# Side-chain replacements in a nanobody designed against a ferritin family protein

The target is a ferritin family protein from Chloroflexota, or possibly one domain of it.

Target sequence: MVSENEKTLEGLRVAVQMEIDGKDFYLKASHESSNEMGRKLLESLSAEEDLHRQKFEQIYQTLRQKKSWPNIKLESTGEQHLKTLFAQQVEKLGTGITALTTELEAVDTAMDMENKSYDFYKARSRTATFAAEKDFYEAVAAEETVHHQLLRDYYDYLKDPVQWFAQKEHPSLDGG

The binder is a nanobody with this starting sequence: EVQLVESGGGLVQAGGSLRLSCVASGIIDDDYEMAWYRQPPGNERDWVATIFDDYKVYADSVKGRFTVSRDNAKNTLYLQMNSLEPEDTATYYCWDDDEEIWGQGTLVTVSS

Computed backbone of the complex, before any changes:
Amino acid sequence: MVSENEKTLEGLRVAVQMEIDGKDFYLKASHESSNEMGRKLLESLSAEEDLHRQKFEQIYQTLRQKKSWPNIKLESTGEQHLKTLFAQQVEKLGTGITALTTELEAVDTAMDMENKSYDFYKARSRTATFAAEKDFYEAVAAEETVHHQLLRDYYDYLKDPVQWFAQKEHPSLDGG
Amino acid sequence: EVQLVESGGGLVQAGGSLRLSCVASGIIDDDYEMAWYRQPPGNERDWVATIFDDYKVYADSVKGRFTVSRDNAKNTLYLQMNSLEPEDTATYYCWDDDEEIWGQGTLVTVSS
């Protein structure tokens, strides 16, 4: 028979691996970016994924030893940092940014990765054994939504910076 | 109704290889995880490997020797087991997290 703890531990092993792969993807993409904004933004996203990995690993070790979900919280300082960095880079670069096709493809892949991670964490939240487990998976899923929204905004900016500014300045007009 | 049927177990000498199959007899959502577990004689069922989308995760005791894979066209989960050791002797079970179901198991015996 498989205990509920064994399934909870298995889910944490999958989560750790997903965060490792995400961290490595973003780091590689940051090194391949041809612009300062992409390098900084993707490097920051890599660091966010590594913080998630560290929390999942810490939870895994504690749960394995003590058979209870530890009181570990996900602090949301990364969202503010990412939004501030994005805004600063857009202000600095204006419409003068150029996008490589390979970077647009990488950002598109990253958005898909964030959606898959969101789906996994939401599923684990629904079947969580511990109340703190449910809350933690919900918090990580919420951060994946923030990452996806940022990546979409970055994608749109890279693809058509003039249109991006038109929509931002006059959102009721949608740049139509 | 989804059912899981494992196959491919048998007797093999240490150092040998086996490939296990788990065939789903219904519609399986590709986005949900599937896993292999094993139950050694007289022991509890232990996790072996999980596949979720493109992610493959392994227990430390099998990492580098076992490979999990999935053929969605055939609704089949595979476990390729190489460099088998007597400690790998167990009944191997397939798990589908979406339907929360087990297969019937397939016995693997590794002789020294």

Both chains are numbered sequentially. Everything said here about structure and binding comes from computational prediction, not measurement.

The site comprises the target's N-terminal loop, a helical stretch from Glu6 to Asp21, and further helical residues including Lys116, Phe120 and Arg124. Charged side chains surround the nonpolar Val14, Met18 and Phe120. The nanobody meets this surface with its three complementarity-determining regions (CDRs) and its framework. Each variant is compared with the parent sequence, the best design up to that point.

## 1. Tyrosine 32 to arginine

The binder's Tyr32, in CDR1, has no stable target contact. When it is changed to arginine, predicted affinity falls. The variant cannot be placed reliably on the target, which the contacts do not explain, and it is discarded.

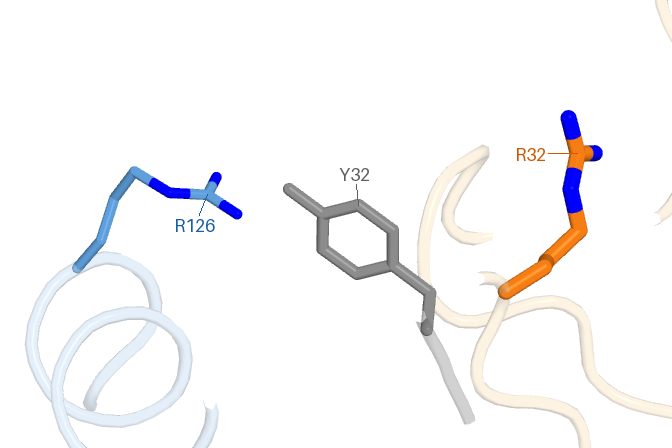
Tyrosine 32 to arginine near target Arg126, with the old side chain gray, the new one orange and the target blue. Dashes in these pictures mark polar contacts in a single prediction; the text goes by what most predictions agree on, which may be fewer bonds.

## 2. Glutamate 33 to lysine and phenylalanine 52 to asparagine

The binder's Glu33, in CDR1, forms a salt bridge with target Arg124 but lies near the like-charged Glu10. Its Phe52, in CDR2, rests on target Phe120. Of the parent sequence and this double variant, the better predicted binder is the parent. No dependable complex emerges. Either a positive charge facing Arg124 or the loss of aromatic packing could be responsible.

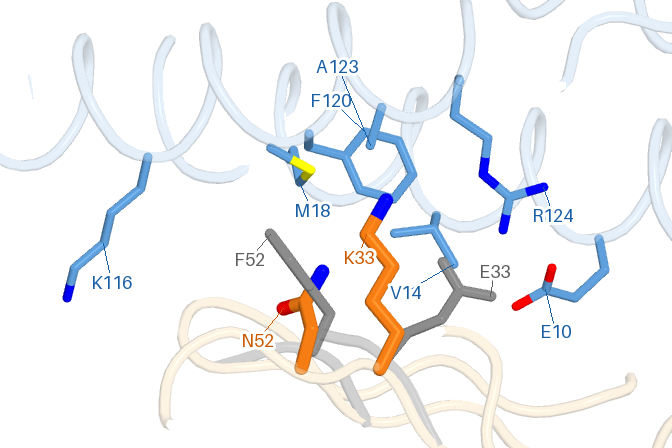
Glutamate 33 to lysine and phenylalanine 52 to asparagine, laid onto the earlier pose, with target Glu10, Phe120 and Arg124.

## 3. Aspartate 53 to leucine

The binder's Asp53, in CDR2, lies against target Lys116 and forms a salt bridge with it. With leucine in its place, the target is predicted to be engaged less well. The binding position becomes uncertain, plausibly because leucine cannot pair with the lysine's charge.

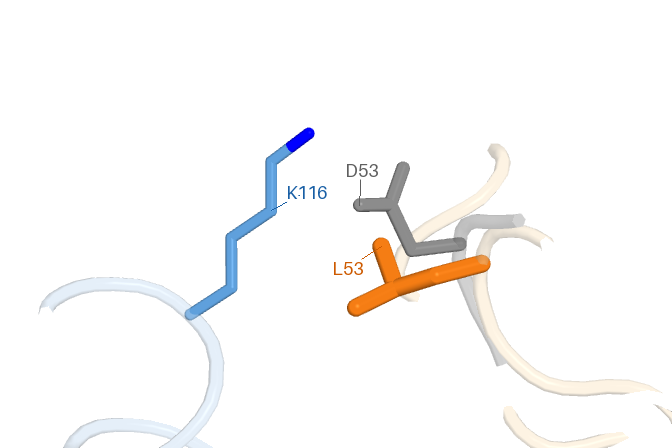
Aspartate 53 to leucine, with target Lys116.

## 4. Phenylalanine 52 to lysine

This replacement alone removes the binder ring that touches target Phe120. Given lysine here, the model expects diminished binding and finds no convincing arrangement. Lysine may cover this nonpolar patch poorly, and the starting sequence remains the parent.

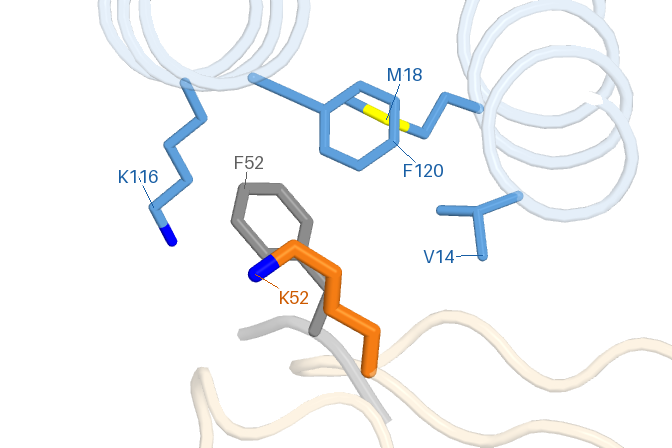
Phenylalanine 52 to lysine, with target Val14, Met18, Lys116 and Phe120.

## 5. Phenylalanine 52 to tyrosine and aspartate 54 to isoleucine

In CDR2, Phe52 contacts target Phe120, while Asp54 only grazes target Lys116. In our computational screen, the two replacements are predicted to strengthen binding greatly, and the variant becomes the parent sequence.

Tyr52 spans target Val14, Met18 and Phe120, whereas Ile54 makes no lasting contact. The nanobody also shifts: its Glu33 settles against Glu10 and Val14, and its framework Tyr37 leaves Val2 to hydrogen-bond with Glu10, while its Trp47 loses contacts with Glu6 and Glu10. Fuller coverage of the nonpolar patch may help, although this variant cannot separate the two replacements.

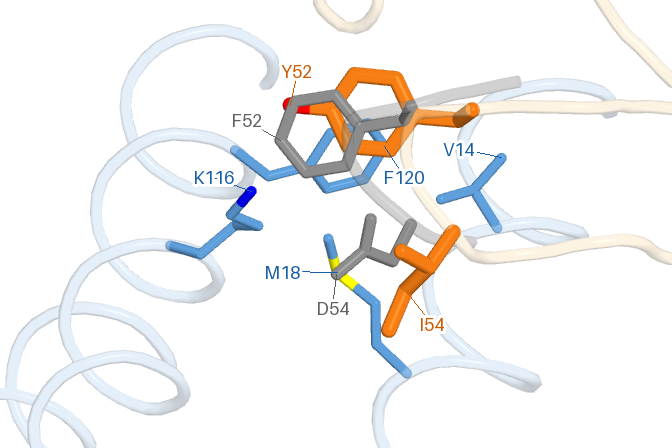
Phenylalanine 52 to tyrosine and aspartate 54 to isoleucine, with target Val14, Met18, Lys116 and Phe120.

## 6. Tyrosine 32 to lysine

The binder's Tyr32 still lacks a consistent partner on the target. Relative to the parent sequence, lysine makes the nanobody a better predicted binder, and it is carried forward. Lys32 has no consistent partner either, so contacts explain neither the gain nor the contrast with arginine, which was tested in a different parent.

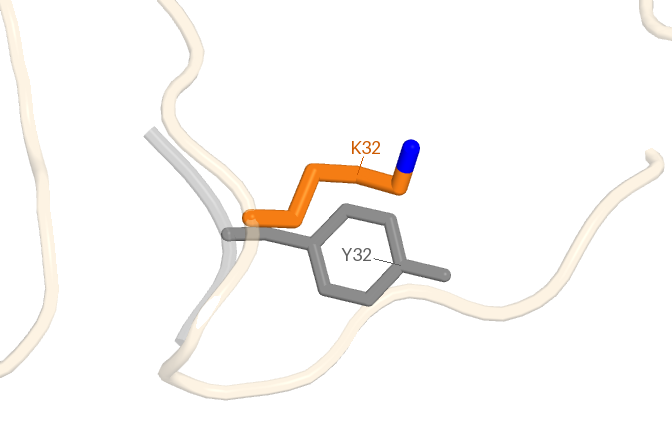
Tyrosine 32 to lysine, with no target residue close enough to draw.

## 7. Tyrosine 52 to phenylalanine

The binder's Tyr52 covers target Val14, Met18 and Phe120. When its hydroxyl is removed by this replacement, predicted affinity falls sharply. Phe52 keeps Met18 and Phe120 but loses Val14, and the binder's Glu33 no longer packs against Glu10 or Val14. Tyrosine therefore matters in its own right, perhaps because its extra reach helps seat the nanobody over Val14.

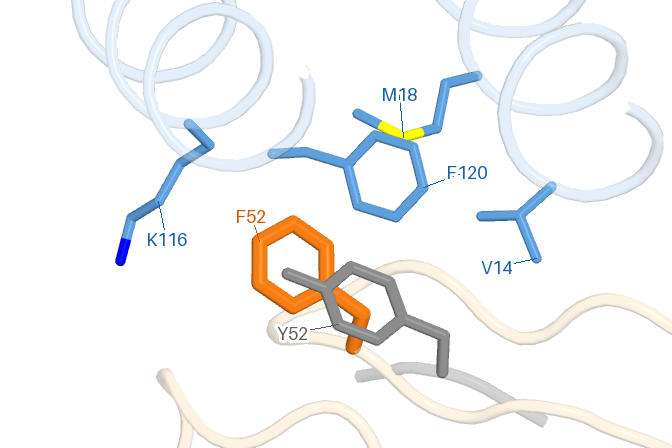
Tyrosine 52 to phenylalanine, with target Val14, Met18, Lys116 and Phe120.

## 8. Aspartate 53 to arginine

The binder's Asp53 is still paired with target Lys116. Between the parent sequence and the arginine variant, the prediction favors the parent by a wide margin. The variant has no well-defined placement, probably because an attraction to Lys116 becomes a repulsion.

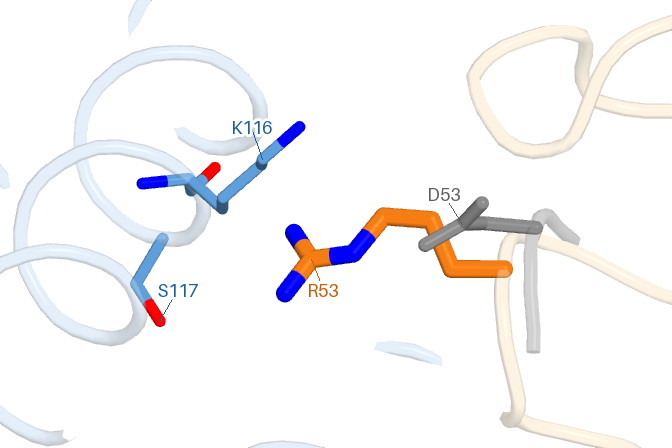
Aspartate 53 to arginine, with target Lys116 and Ser117.

## 9. Alanine 35 to asparagine

The binder's Ala35, in CDR1, just brushes target Glu10. With asparagine in place, the modelled engagement is much worse. Asn35 adds no substantial contact, while the binder's Tyr37 loses its packing on Glu10 and a hydrogen bond to Arg13. The larger side chain may disturb how its neighbors fit against the helix.

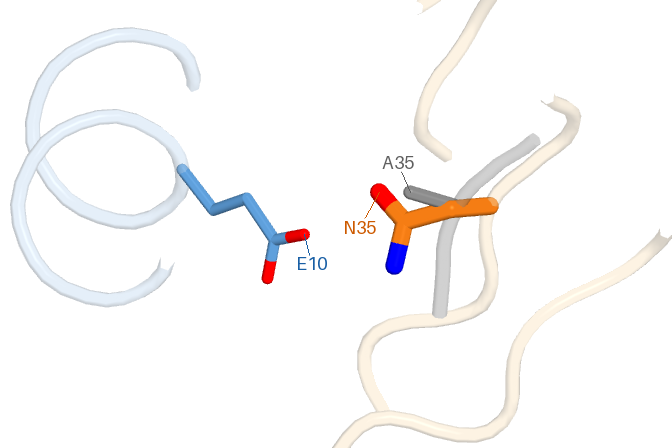
Alanine 35 to asparagine, with target Glu10.

## 10. Glutamate 33 to leucine

The binder's Glu33 bridges to target Arg124 and lies against Val14 and the negatively charged Glu10. Given leucine, the model expects greatly improved binding, and this variant becomes the parent sequence.

Leu33 keeps the packing on Glu10 and Val14, and the binder's framework Trp102 gains a hydrogen bond to Ser3. Removing the repulsion from Glu10 and giving Val14 a nonpolar neighbor apparently outweighs the lost salt bridge.

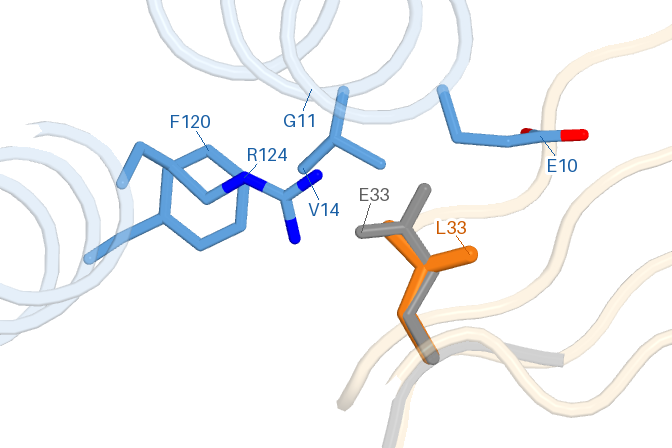
Glutamate 33 to leucine, with target Glu10, Val14, Phe120 and Arg124.

## 11. Isoleucine 54 to glycine

The binder's Ile54 has no persistent target contact. In the screen, glycine is predicted to leave binding essentially unchanged, so the parent sequence stays. Gly54 also makes no regular contact, suggesting that the isoleucine side chain contributes little.

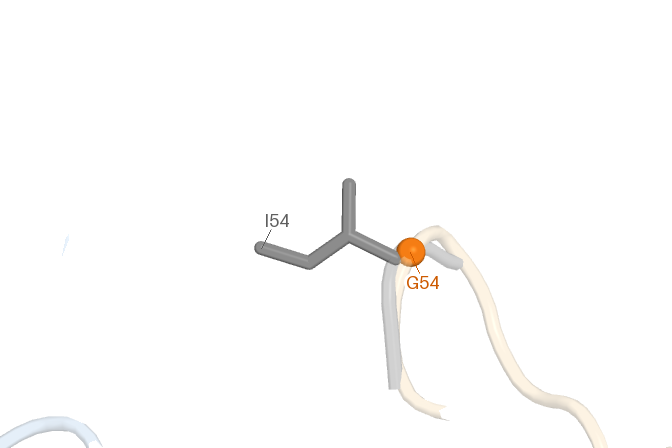
Isoleucine 54 to glycine, with no target residue near enough to draw.

## 12. Tyrosine 52 to proline and glutamate 100 to arginine

The binder's Tyr52 covers the nonpolar patch, and Glu100, in CDR3, touches target Lys7. Relative to the parent sequence, these replacements make a far poorer predicted binder, with no reliable bound arrangement. Proline removes the ring's reach and constrains the backbone, while arginine brings like charge toward Lys7; either could account for the loss.

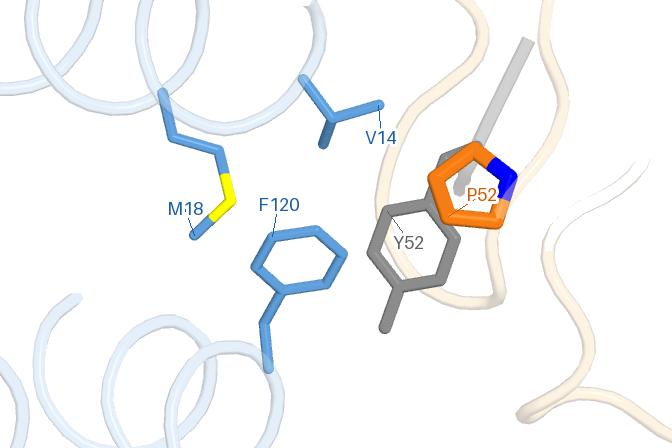
Tyrosine 52 to proline, with target Val14, Met18 and Phe120.

## 13. Leucine 33 to glutamine and tyrosine 52 to aspartate

Both original residues contact target Val14, with Leu33 also touching Glu10 and Tyr52 reaching Met18 and Phe120. When the binder is modified at both, predicted affinity drops steeply and its position on the target is unresolved. Two polar replacements probably suit the nonpolar patch badly, though their shares are unknown.

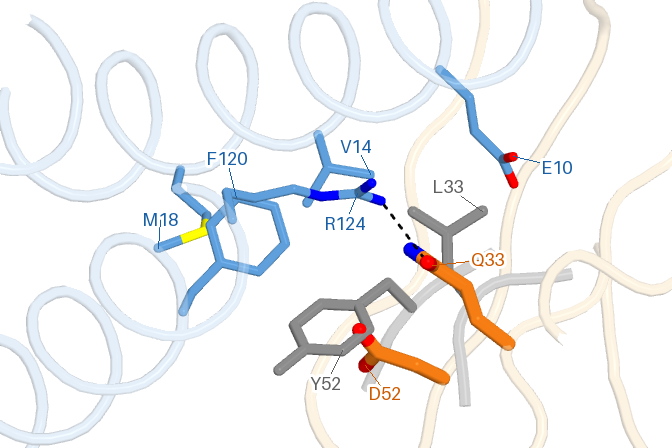
Leucine 33 to glutamine and tyrosine 52 to aspartate, with target Glu10, Val14, Met18, Phe120 and Arg124.

## 14. Leucine 33 to isoleucine

The binder's Leu33 sits against target Glu10 and Val14. Of the parent sequence and the isoleucine variant, neither is clearly the better predicted binder, and leucine is retained. Ile33 keeps both contacts and adds Phe120, while the binder's Tyr52 loses Met18. Aliphatic character seems more important here than the position of the branch.

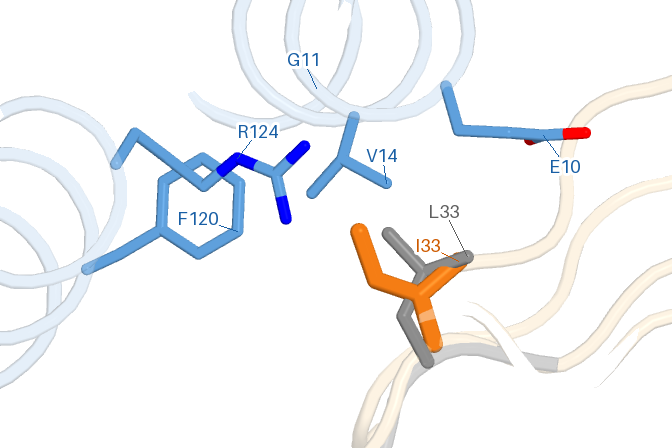
Leucine 33 to isoleucine, with target Glu10, Val14, Phe120 and Arg124.

## 15. Aspartate 97 to leucine

The binder's Asp97, in CDR3, hydrogen-bonds to target Lys7 and forms salt bridges with Lys7 and Arg124. With leucine in place, predicted engagement is weaker than the parent's. Leu97 merely lies against Lys7 and Glu10, and the binder's framework Arg45 loses its salt bridge to Glu6. Nonpolar contact appears insufficient in this charged region.

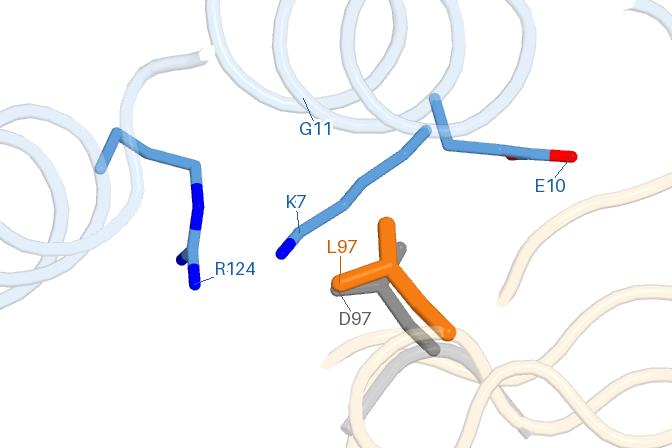
Aspartate 97 to leucine, with target Lys7, Glu10 and Arg124.

## 16. Tyrosine 52 to arginine

The parent's Tyr52 touches target Val14, Met18 and Phe120. Given arginine, the model expects roughly unaltered binding, and tyrosine stays. Arg52 gives up Met18 but holds Val14 and Phe120, suggesting that spanning these two matters more than aromaticity. Its flat guanidinium group may pack in a way lysine cannot, although lysine was tested in an earlier parent.

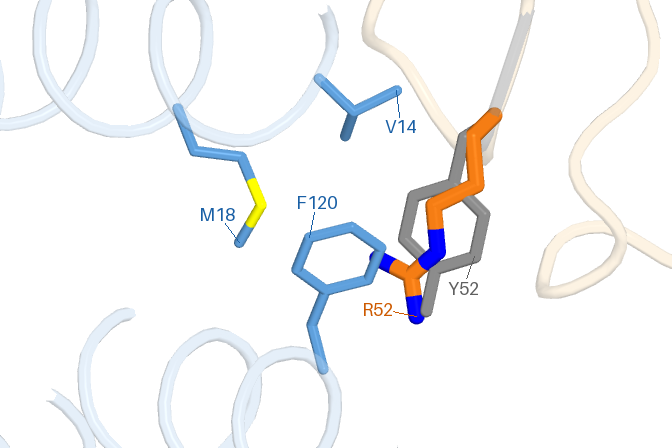
Tyrosine 52 to arginine, with target Val14, Met18 and Phe120.

## 17. Aspartate 97 to asparagine

The binder's Asp97 pairs with target Lys7 and Arg124. In the screen, its neutral counterpart is predicted to bind about equally well and is not adopted. Asn97 loses the salt bridges but hydrogen-bonds to the Lys7 backbone, and the binder's Glu100 forms a salt bridge with that lysine. Since leucine also allows this new bridge, hydrogen bonding at position 97 is the likelier distinction.

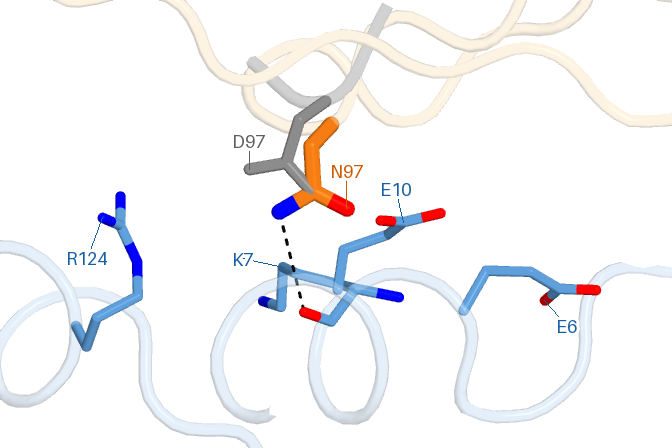
Aspartate 97 to asparagine, with target Glu6, Lys7, Glu10 and Arg124.

## 18. Alanine 35 to glutamate and tyrosine 52 to phenylalanine

The binder's Ala35 lightly touches target Glu10, and Tyr52 spans the nonpolar patch. Relative to the parent sequence, the double variant is a much poorer predicted binder. The nanobody shifts, Glu35 finds no stable partner, neither Phe52 nor Leu33 reaches Val14, and Tyr37 loses Glu10. Glutamate may be repelled by Glu10, but phenylalanine alone was already costly, so their effects remain entangled.

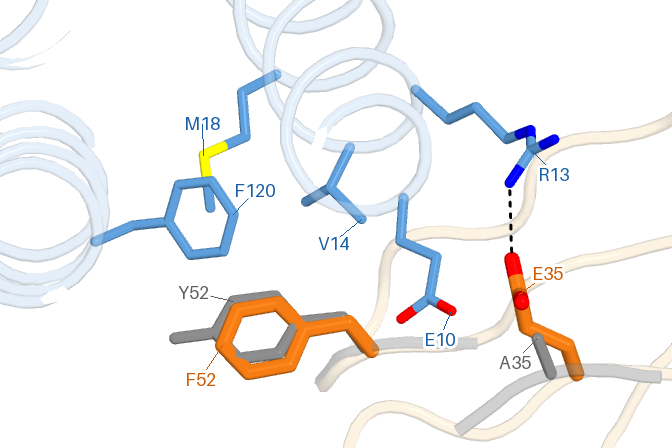
Alanine 35 to glutamate and tyrosine 52 to phenylalanine, with target Glu10, Arg13, Val14, Met18 and Phe120.

## What the predictions favor

The best design is variant 10, carrying Lys32, Leu33, Tyr52 and Ile54. Its interface is modelled with confidence, and it is predicted to bind far better than the starting nanobody.

Final sequence: EVQLVESGGGLVQAGGSLRLSCVASGIIDDDKLMAWYRQPPGNERDWVATIYDIYKVYADSVKGRFTVSRDNAKNTLYLQMNSLEPEDTATYYCWDDDEEIWGQGTLVTVSS

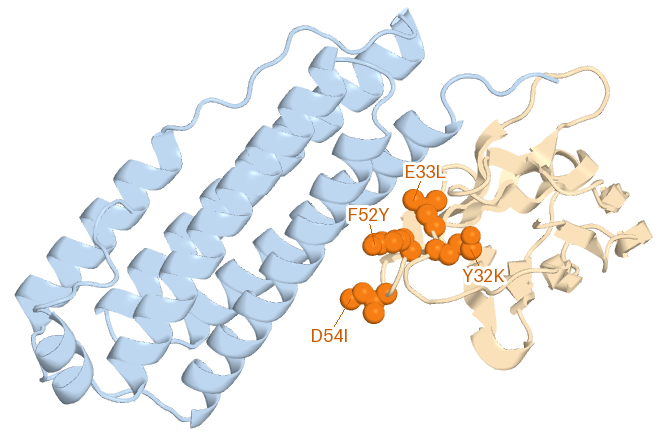
The final complex, with the target pale blue, the binder pale orange and side chains differing from the start as orange spheres.

The predictions favor covering the target's Val14 and Phe120 while respecting the surrounding charges. Binder position 33 suits leucine or isoleucine, and position 52 suits tyrosine or arginine, both of which reach these two target residues. Position 97 prefers aspartate or asparagine, able to hydrogen-bond with Lys7. Alanine at 35 and aspartate at 53 are best kept, although Asp53 is not among the final design's main contacts. Lysine at 32 helps for unexplained reasons, while 54 accepts isoleucine or glycine.

These positions work alongside binder residues that were never varied. Tyr37 and Thr50 hydrogen-bond to target Glu10, Arg45 pairs with Glu6, and Trp47, Tyr55, Val57 and Trp95 lie along the helix. The predictions argue against negative charge beside Glu10, added bulk at 35, replacements at 52 that lose Val14, leucine or arginine at 53, and a purely nonpolar side chain at 97.